Biochemist: The target is a bacterial DUF4926 domain-containing protein, possibly just one domain of it: MSYPKVYADFHNADLKGRLRLNCVGTMEDLSRLHIKLSDGQPLTLYSEELEVDGVVQYSDEESLWVALIDWDAIREVEEAVTYLHA

The starting binder is a nanobody, numbered sequentially along its chain: QVQLVESGGGLVQAGGSLRLSCAASGSISSFKVLGWYRQAPGKERELVAAIPYRDITIYADSVKGRFTISRDNAKNTVYLQMNSLKPEDTAVYYCNFNKNYILPLTTDEDNYWGKGTPVTVSS

Modelled complex:
């Protein structure tokens, strides 16, 4: 089973490389999916063609939620190859 | 082993610009994270800017909009363009190339550090 997919801006990372979960698109996805963030919660973070799995943490330094990711594990999701059956 | 050599530091007036370079003795494309750190007297070394993935860049809040990190894989070099310099940017600047992005901000294993290039910004 896949993790819930939530938008994140990959340039919006803290100095430890964790993605801040405070963008408008992030808040919209959390609301739509009825997700309440908690420590250790797995999510899939996406932006445009990029995806990566991450683990939610609370950043005491900034008083906001972040996702710890492995930057080596970022994958590019390519849409749609149309297959035709003759 | 990879050696890193910083250059471009020096004395500059506030409002001025410097371009730091970090030349590697080998290919930089084998490293996962390319970054610049700085250490002011009496302070801990802090991350200034990094390239953790392709063209994605991250910056300390204190330098956003003024500093730009970039790289040239053909020259095995990473740059830090520093504009609108302020006295609080005074520090020794270090480049760091990391084979792994395992831990936030720290690890001495699989890290390569330059010797540092001092930057002094006078008022």
């Amino acid at each position: 089973m896949s993790y819930p997919k939530v938008y994140a801006d990959f340039h919006n990372a803290d100095l430890k490389g964790r993605l801040r979960l405070n963008c408008v698109g992030t808040m919209e996805d959390l609301s739509r999916l009825h997700i309440k963030l908690s420590d250790g919660q797995p999510l899939t973070l996406y932006s445009e063609e990029l995806e990566v799995d991450g683990v939610v943490q609370y950043s005491d330094e900034e008083s906001l939620w972040v996702a710890l990711i492995d930057w080596d594990a970022i994958r590019e999701v390519e849409e749609a190859v149309t297959y035709l059956h003759a | 082993q990879v050696q890193l050599v910083e250059s471009g530091g020096g004395l500059v007036q506030a409002g001025g610009s410097l371009r730091l370079s970090c030349a590697a003795s080998g290919s930089i494309s084998s490293f996962k994270v390319l970054g610049w750190y700085r250490q002011a007297p009496g302070k801990e070394r802090e991350l200034v800017a990094a390239i953790p993935y392709r063209d994605i860049t991250i910056y300390a809040d204190s330098v956003k909009g003024r500093f730009t990190i970039s790289r040239d894989n053909a020259k095995n070099t990473v740059y830090l363009q520093m504009n609108s310099l302020k006295p609080e940017d005074t520090a020794v600047y270090y480049c760091n190339f990391n084979k792994n992005y395992i831990l936030p901000l720290t690890t001495d294993e699989d890290n390569y550090w330059g010797k540092g290039t001092p930057v002094t910004v006078s008022s």

Where does it sit?

Structural biologist: Across a target loop that includes Phe10, His11, Leu15 and Lys16, and a patch formed by Leu50, Trp71, Asp72, Ile74 and Glu76. All structures and binding effects here are model predictions, so experiments might show something different.

Biochemist: The binder's Arg54, in CDR2, forms a salt bridge with target Glu76. Does arginine 54 to tyrosine push affinity up or down?

Structural biologist: Down, by prediction. Tyrosine finds no lasting contact with the target, and losing the charge pair is the likely cost. The starting design remains the current lead.

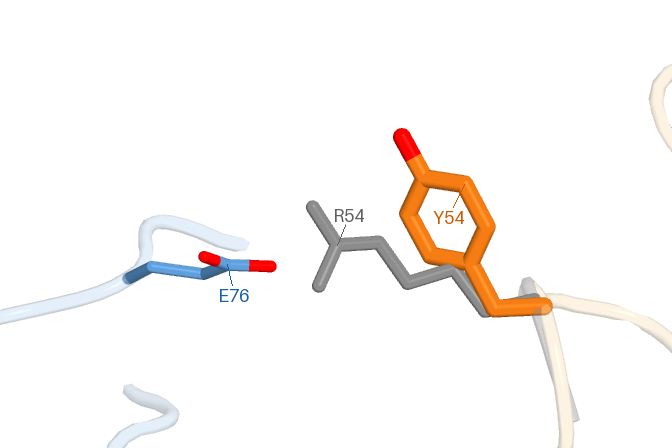
Arginine 54 to tyrosine beside Glu76, with the old side chain gray, the new one orange and target residues blue. In every panel, a dashed line is a polar contact in that particular model; the text follows the consensus of the predictions, so the two can differ.

Biochemist: Imagine isoleucine 56 to threonine in CDR2, with tyrosine 101 to glutamate and proline 104 to threonine in CDR3. On the target, Ile56 touches Phe10, His11 and Trp71, Tyr101 touches Gly17 and Trp71, and Pro104 touches Lys16. How would affinity compare?

Structural biologist: Far lower predicted affinity, with no reliable placement of the binder. Stripping nonpolar surface from around target Trp71 may be responsible, but the mutations can't be separated.

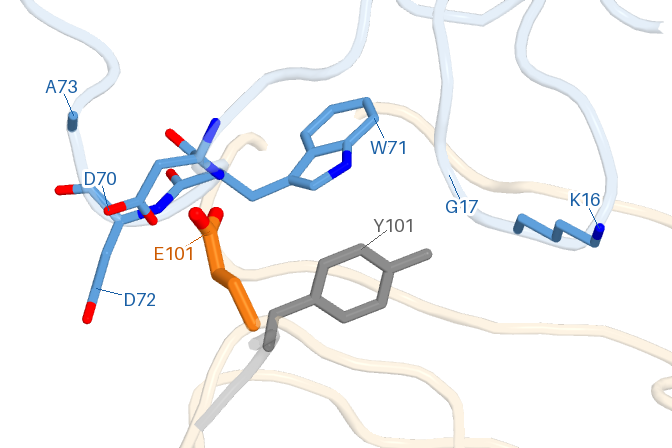
Tyrosine 101 to glutamate, overlaid on the earlier pose near target Gly17, Trp71 and Asp72.

Biochemist: What is the expected effect of lysine 32 to tyrosine, isoleucine 56 to asparagine and tyrosine 101 to isoleucine? Lys32, in CDR1, pairs with target Asp72, and the other two lie against target Trp71.

Structural biologist: They are expected to diminish binding greatly, and the docking becomes uncertain. A charge pair and nonpolar contacts are altered together, so any could matter.

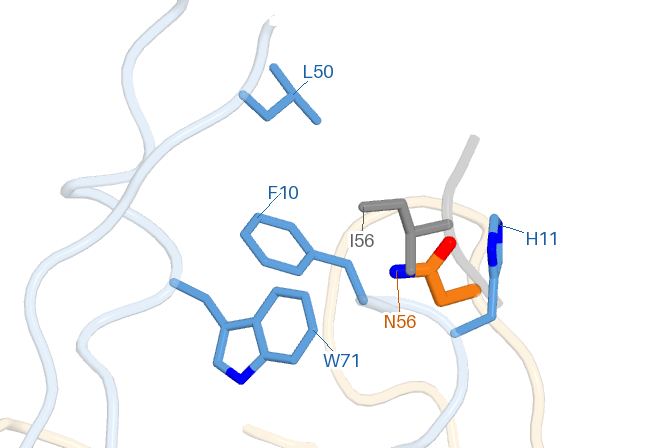
Isoleucine 56 to asparagine among target Phe10, His11, Leu50 and Trp71.

Biochemist: The binder's Tyr53, in CDR2, rests against target Leu50, Trp71 and Ile74. What happens with tyrosine 53 to methionine?

Structural biologist: Predicted binding deteriorates sharply, and no dependable pose emerges. Methionine is hydrophobic but flexible, which suggests that this patch needs a broad, rigid ring.

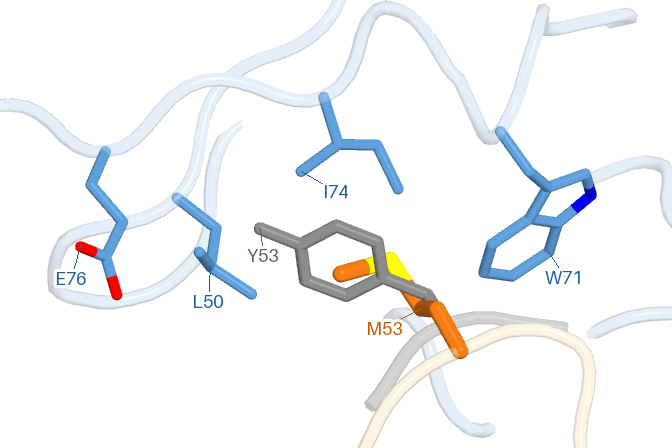
Tyrosine 53 to methionine beside target Leu50, Trp71, Ile74 and Glu76.

Biochemist: Take arginine 54 to lysine, isoleucine 56 to asparagine and threonine 57 to glycine. The first pairs with target Glu76, the second meets its aromatic residues, and the third grazes its His11. Stronger or weaker?

Structural biologist: Much weaker, as modelled, without a convincing complex. Lysine keeps the charge, but whether it can replace arginine is obscured by the accompanying mutations.

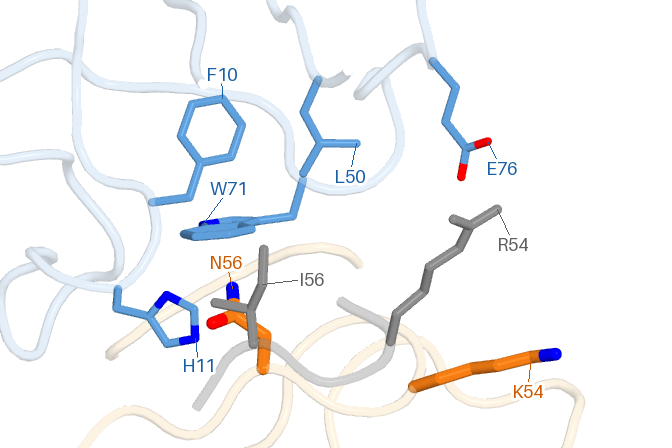
Isoleucine 56 to asparagine and arginine 54 to lysine, overlaid on the earlier pose near target Phe10, Trp71 and Glu76.

Briefly stated, the next question concerns one mutation.

Biochemist: Isoleucine 56 to asparagine alone, against target Phe10, His11 and Trp71, and binding?

Structural biologist: It severely impairs predicted binding, and the binder's position is again unresolved. A polar amide probably suits those rings poorly. This mutation could by itself account for both earlier combinations containing it.

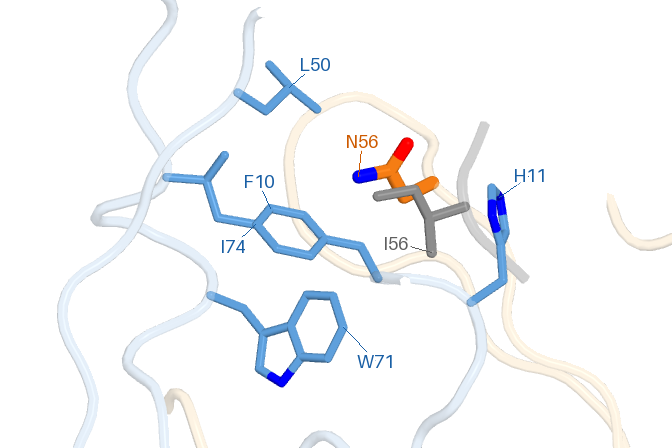
Isoleucine 56 to asparagine near target Phe10, His11, Trp71 and Ile74.

Biochemist: In CDR3, Ile102 has no persistent target contact, while Pro104 touches target Lys16. Do isoleucine 102 to asparagine and proline 104 to glutamate move affinity up or down?

Structural biologist: Up, the predictions say, and this becomes the current lead. Asn102 also makes no regular contact, and Glu104 lies against Lys16. An acid beside lysine and less exposed hydrophobic surface are both plausible benefits, though neither is isolated.

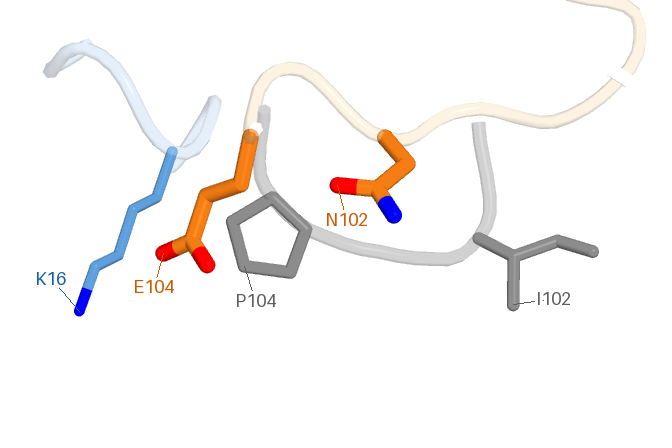
Proline 104 to glutamate and isoleucine 102 to asparagine near target Lys16, with the old binder overlaid on the new pose.

Biochemist: Suppose the current lead gains proline 52 to aspartate and isoleucine 58 to leucine, both in CDR2. Pro52 contacts target Trp71, and Ile58 brushes target Phe10, His11, Ala13 and Asp14. How would affinity compare?

Structural biologist: Much lower in the prediction, with no trustworthy pose. A charge against tryptophan seems the harsher change, but leucine's different branching may contribute.

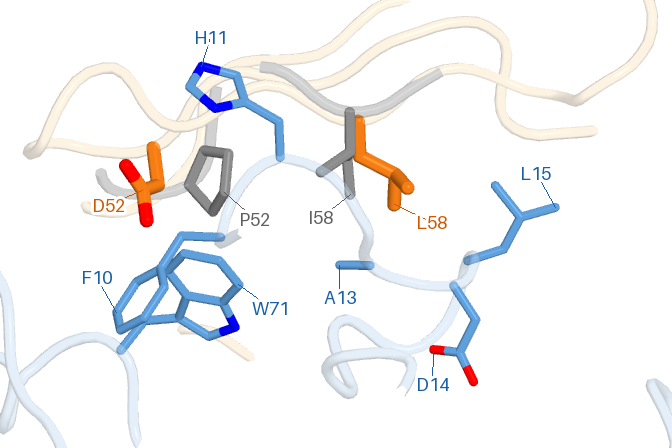
Proline 52 to aspartate and isoleucine 58 to leucine, overlaid on the earlier pose near target Phe10, His11, Asp14 and Trp71.

Biochemist: What should I expect from proline 52 to serine with tyrosine 59 to glutamate? Pro52 meets target Trp71, and Tyr59 only skims target Leu15.

Structural biologist: A large expected loss of binding, and the arrangement is left in doubt. Both variants with a polar residue at 52 fare badly, hinting at a nonpolar preference, though each carries a second mutation.

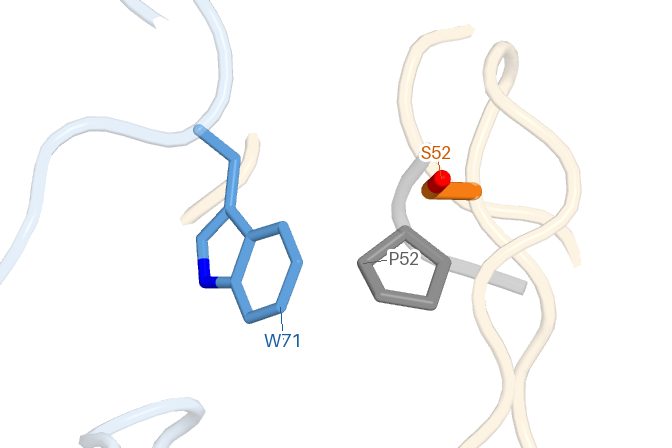
Proline 52 to serine, overlaid on the earlier pose beside target Trp71.

Biochemist: What happens with serine 30 to arginine, proline 52 to isoleucine and tyrosine 53 to tryptophan? Ser30, in CDR1, stays off the target. Pro52 touches its Trp71, while Tyr53 covers its Leu50, Trp71 and Ile74 and, in the current lead, hydrogen-bonds to its Glu76.

Structural biologist: Predicted binding improves, making this the current lead. Arg30 remains off the target, and Ile52 keeps the Trp71 contact. Trp53 covers the same patch but hydrogen-bonds to the Trp71 backbone instead of Glu76.

Elsewhere, binder Tyr101 gains a hydrogen bond to target Asp72, and binder Leu103 and Glu104 bond backbone to backbone with target Leu15, while Leu103 leaves target Lys16. Like-charge approaches of binder Asp61 to target Glu62 and binder Lys64 to target Arg20 disappear. The binder seems to settle into a better fit, though no single mutation can take the credit.

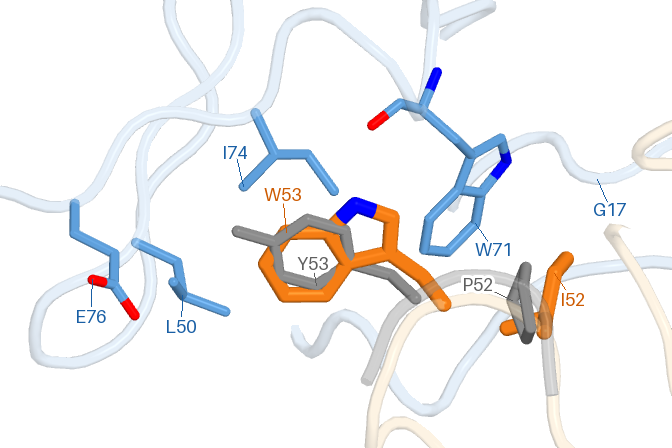
Tyrosine 53 to tryptophan and proline 52 to isoleucine near target Leu50, Trp71, Ile74 and Glu76.

Biochemist: The binder's Leu105, in CDR3, has no regular partner on the target. Is leucine 105 to proline stronger or weaker?

Structural biologist: Stronger, by prediction, so it joins the current lead. Pro105 has no partner either, although binder Thr57 gains a hydrogen bond to target His11. Proline might stiffen CDR3 in a useful shape, but its own contacts don't explain the gain.

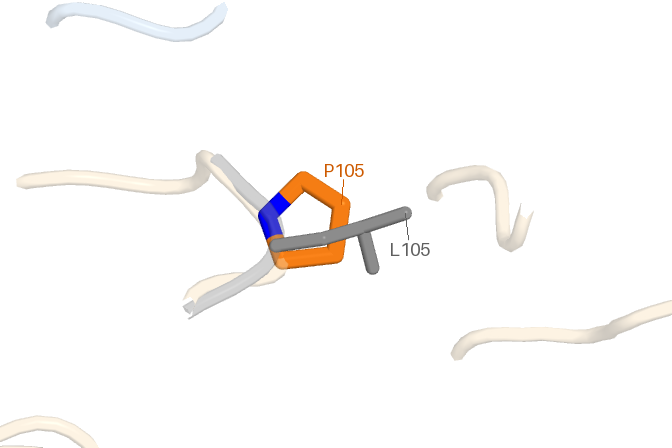
Leucine 105 to proline, with no target residue close enough to be drawn.

Biochemist: Trp53 covers the target's hydrophobic patch and bonds to its Trp71 backbone, while Thr107, in CDR3, stays clear. Briefly: tryptophan 53 to phenylalanine with threonine 107 to aspartate, and binding?

Structural biologist: The pair impairs predicted binding. Phe53 still touches target Leu50, Trp71 and Ile74 but has no hydrogen-bond donor on its ring, and binder Thr57 loses a bond to target His11. Asp107 makes no lasting contact. The missing indole is the likelier cause, though it isn't isolated.

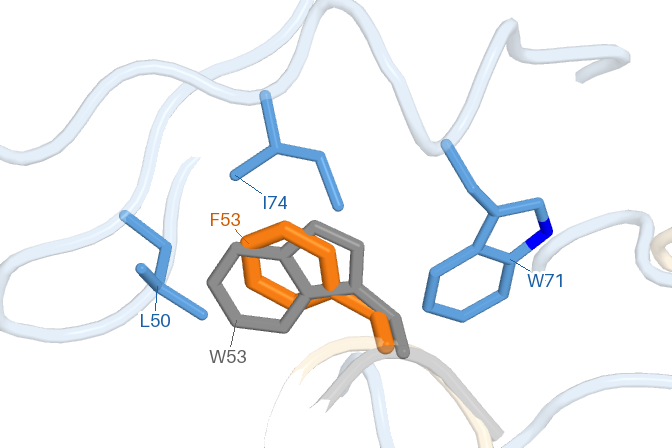
Tryptophan 53 to phenylalanine against target Leu50, Trp71 and Ile74.

Biochemist: The binder's Ile58 now rests on target His11. Does isoleucine 58 to tyrosine send affinity up or down?

Structural biologist: Far down, as computed. Tyr58 touches target His11 and Ala13 and hydrogen-bonds to the backbone of Phe10 and Ala13, yet binder Thr57 loses a bond to His11. The bulky ring may disturb the fit against this loop, so added contacts need not help.

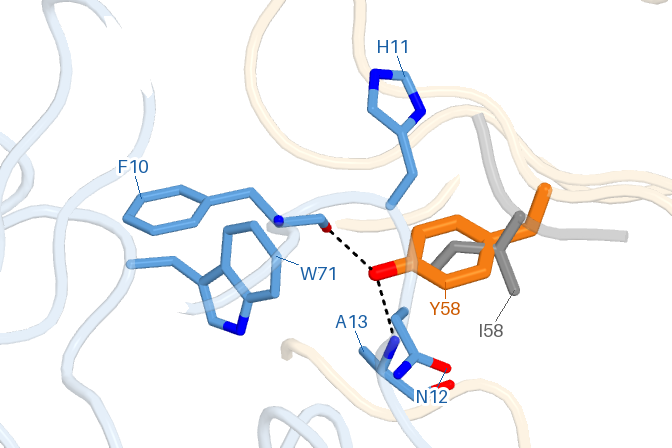
Isoleucine 58 to tyrosine beside target Phe10, His11, Asn12 and Ala13.

Biochemist: Picture lysine 32 to methionine, threonine 57 to leucine and leucine 103 to threonine. Lys32 pairs with target Asp72, Thr57 hydrogen-bonds to target His11, and Leu103 meets target Leu15 through both packing and backbone bonding. How would affinity compare with the current lead?

Structural biologist: Far lower predicted affinity, and no credible docking. A charge, a hydroxyl and a hydrophobic contact are altered at separate anchors, so the blame can't be divided.

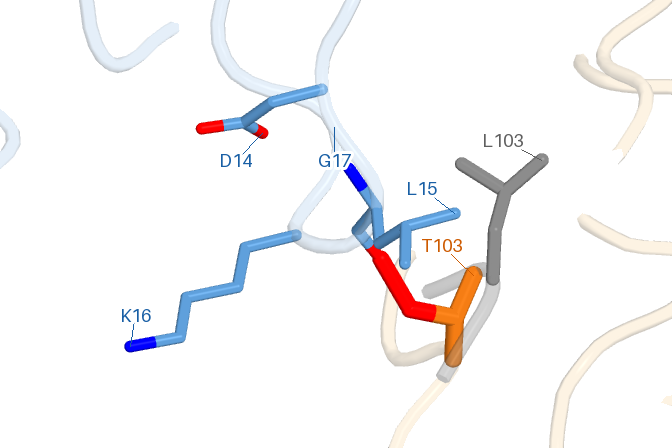
Leucine 103 to threonine near target Asp14, Leu15, Lys16 and Gly17.

Biochemist: What is the expected effect of isoleucine 58 to tyrosine together with asparagine 102 to isoleucine? Ile58 contacts target His11, and Asn102 lightly brushes target Leu15 and Lys16.

Structural biologist: Binding is expected to fall steeply. Tyr58 bonds to the target's Phe10 backbone and touches its His11, Asn12 and Ala13, while Ile102 leans on its Lys16. Binder Thr57 loses its hydrogen bonds to His11. Tyr58 alone already does badly, so it probably drives this result.

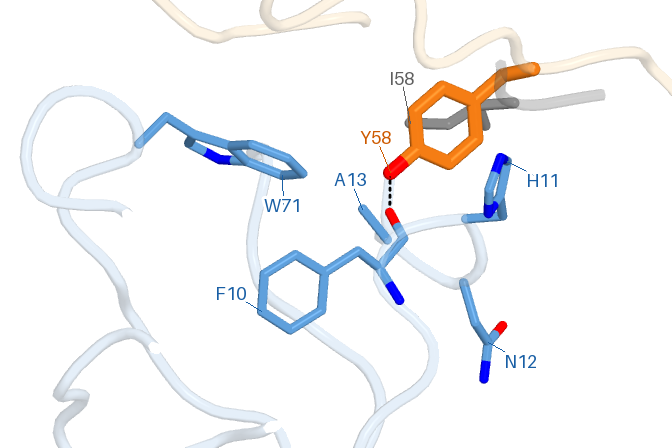
Isoleucine 58 to tyrosine near target Phe10, His11, Asn12, Ala13 and Trp71.

Biochemist: What happens with leucine 103 to aspartate alone, where the leucine nestles against target Leu15 and bonds to its backbone?

Structural biologist: Predicted binding deteriorates drastically, and the pose becomes unreliable. Aspartate could in principle make the same backbone bond, so the side chain seems to matter. It replaces a leucine-to-leucine contact with a charge near target Asp14.

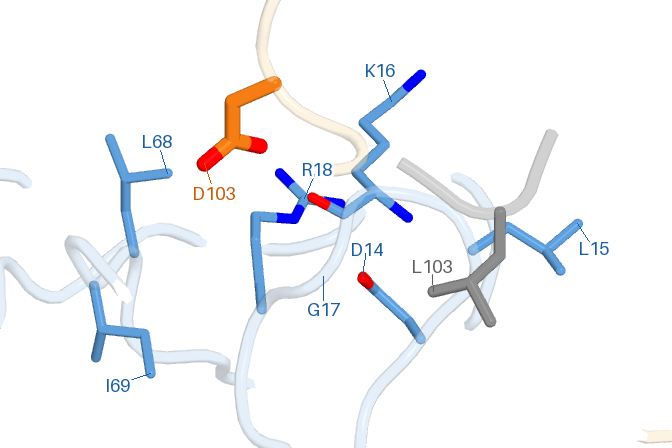
Leucine 103 to aspartate, overlaid on the earlier pose near target Asp14, Leu15, Lys16 and Gly17.

Biochemist: Consider tryptophan 53 to tyrosine with proline 105 to isoleucine. Trp53 holds the target's hydrophobic patch and Trp71 backbone, while Pro105 stays off the target. Stronger or weaker?

Structural biologist: Much weaker, in the model. Tyr53 keeps the packing but bonds to target Glu76 instead, and Ile105 finds no partner. Binder Tyr101 loses its bond to target Asp72, and binder Leu103 and Glu104 lose theirs to target Leu15. Salt bridges appear from binder Arg54 to target Glu49 and binder Asp61 to target Arg20, but Asp61 also nears target Glu62 again. The binder apparently shifts back toward its earlier fit, and either mutation could contribute.

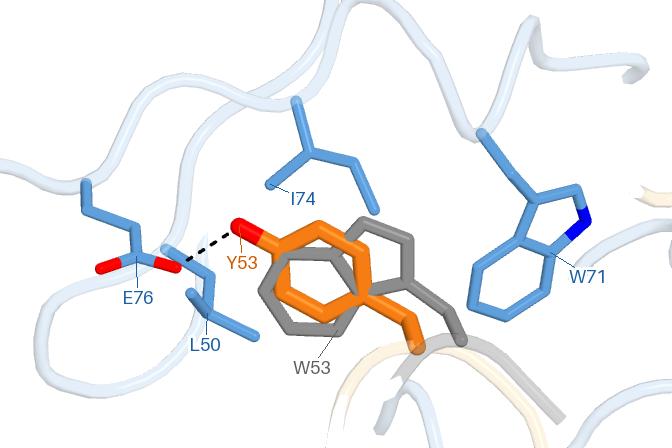
Tryptophan 53 to tyrosine beside target Leu50, Trp71, Ile74 and Glu76.

Biochemist: Which design is best overall?

Structural biologist: The current lead, carrying Arg30, Ile52, Trp53, Asn102, Glu104 and Pro105. It has a confidently modelled interface and far better predicted binding than the start: QVQLVESGGGLVQAGGSLRLSCAASGSISRFKVLGWYRQAPGKERELVAAIIWRDITIYADSVKGRFTISRDNAKNTVYLQMNSLKPEDTAVYYCNFNKNYNLEPTTDEDNYWGKGTPVTVSS

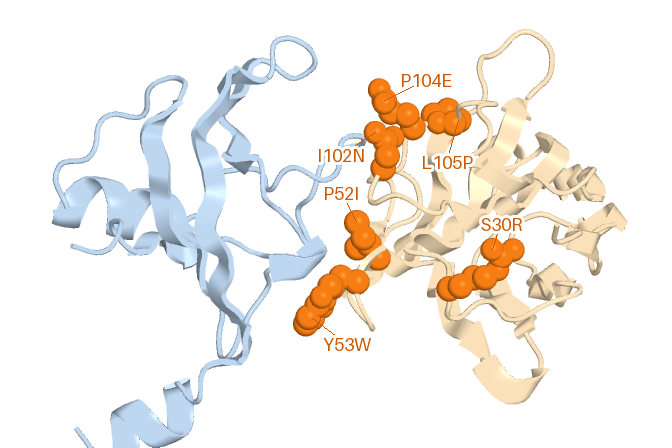
The final complex, with the target pale blue, the binder pale orange and side chains that differ from the start as orange spheres.

Biochemist: What does this target want from a binder?

Structural biologist: The predictions favor nonpolar cover for the target's Trp71 and its neighbors: an aromatic at binder position 53, apparently best as tryptophan, flanked by Ile52 and Tyr101. Against target Phe10 and His11, they favor hydrophobic Ile56, hydrogen-bonding Thr57 and compact Ile58. Target Leu15 is held by the binder's Leu103, Glu104 and framework Leu47, with Pro105 perhaps shaping CDR3.

Complementary charges surround this core in the model: binder Arg54 with target Glu76, binder Lys32 with target Asp72, and binder Glu104 with target Lys16. Of these, only Arg54 is changed on its own.

The predictions argue against polar side chains at 56 and 103, and probably at 52, and against losing the ring at 53, removing the charge at 54 or putting a bulky tyrosine at 58.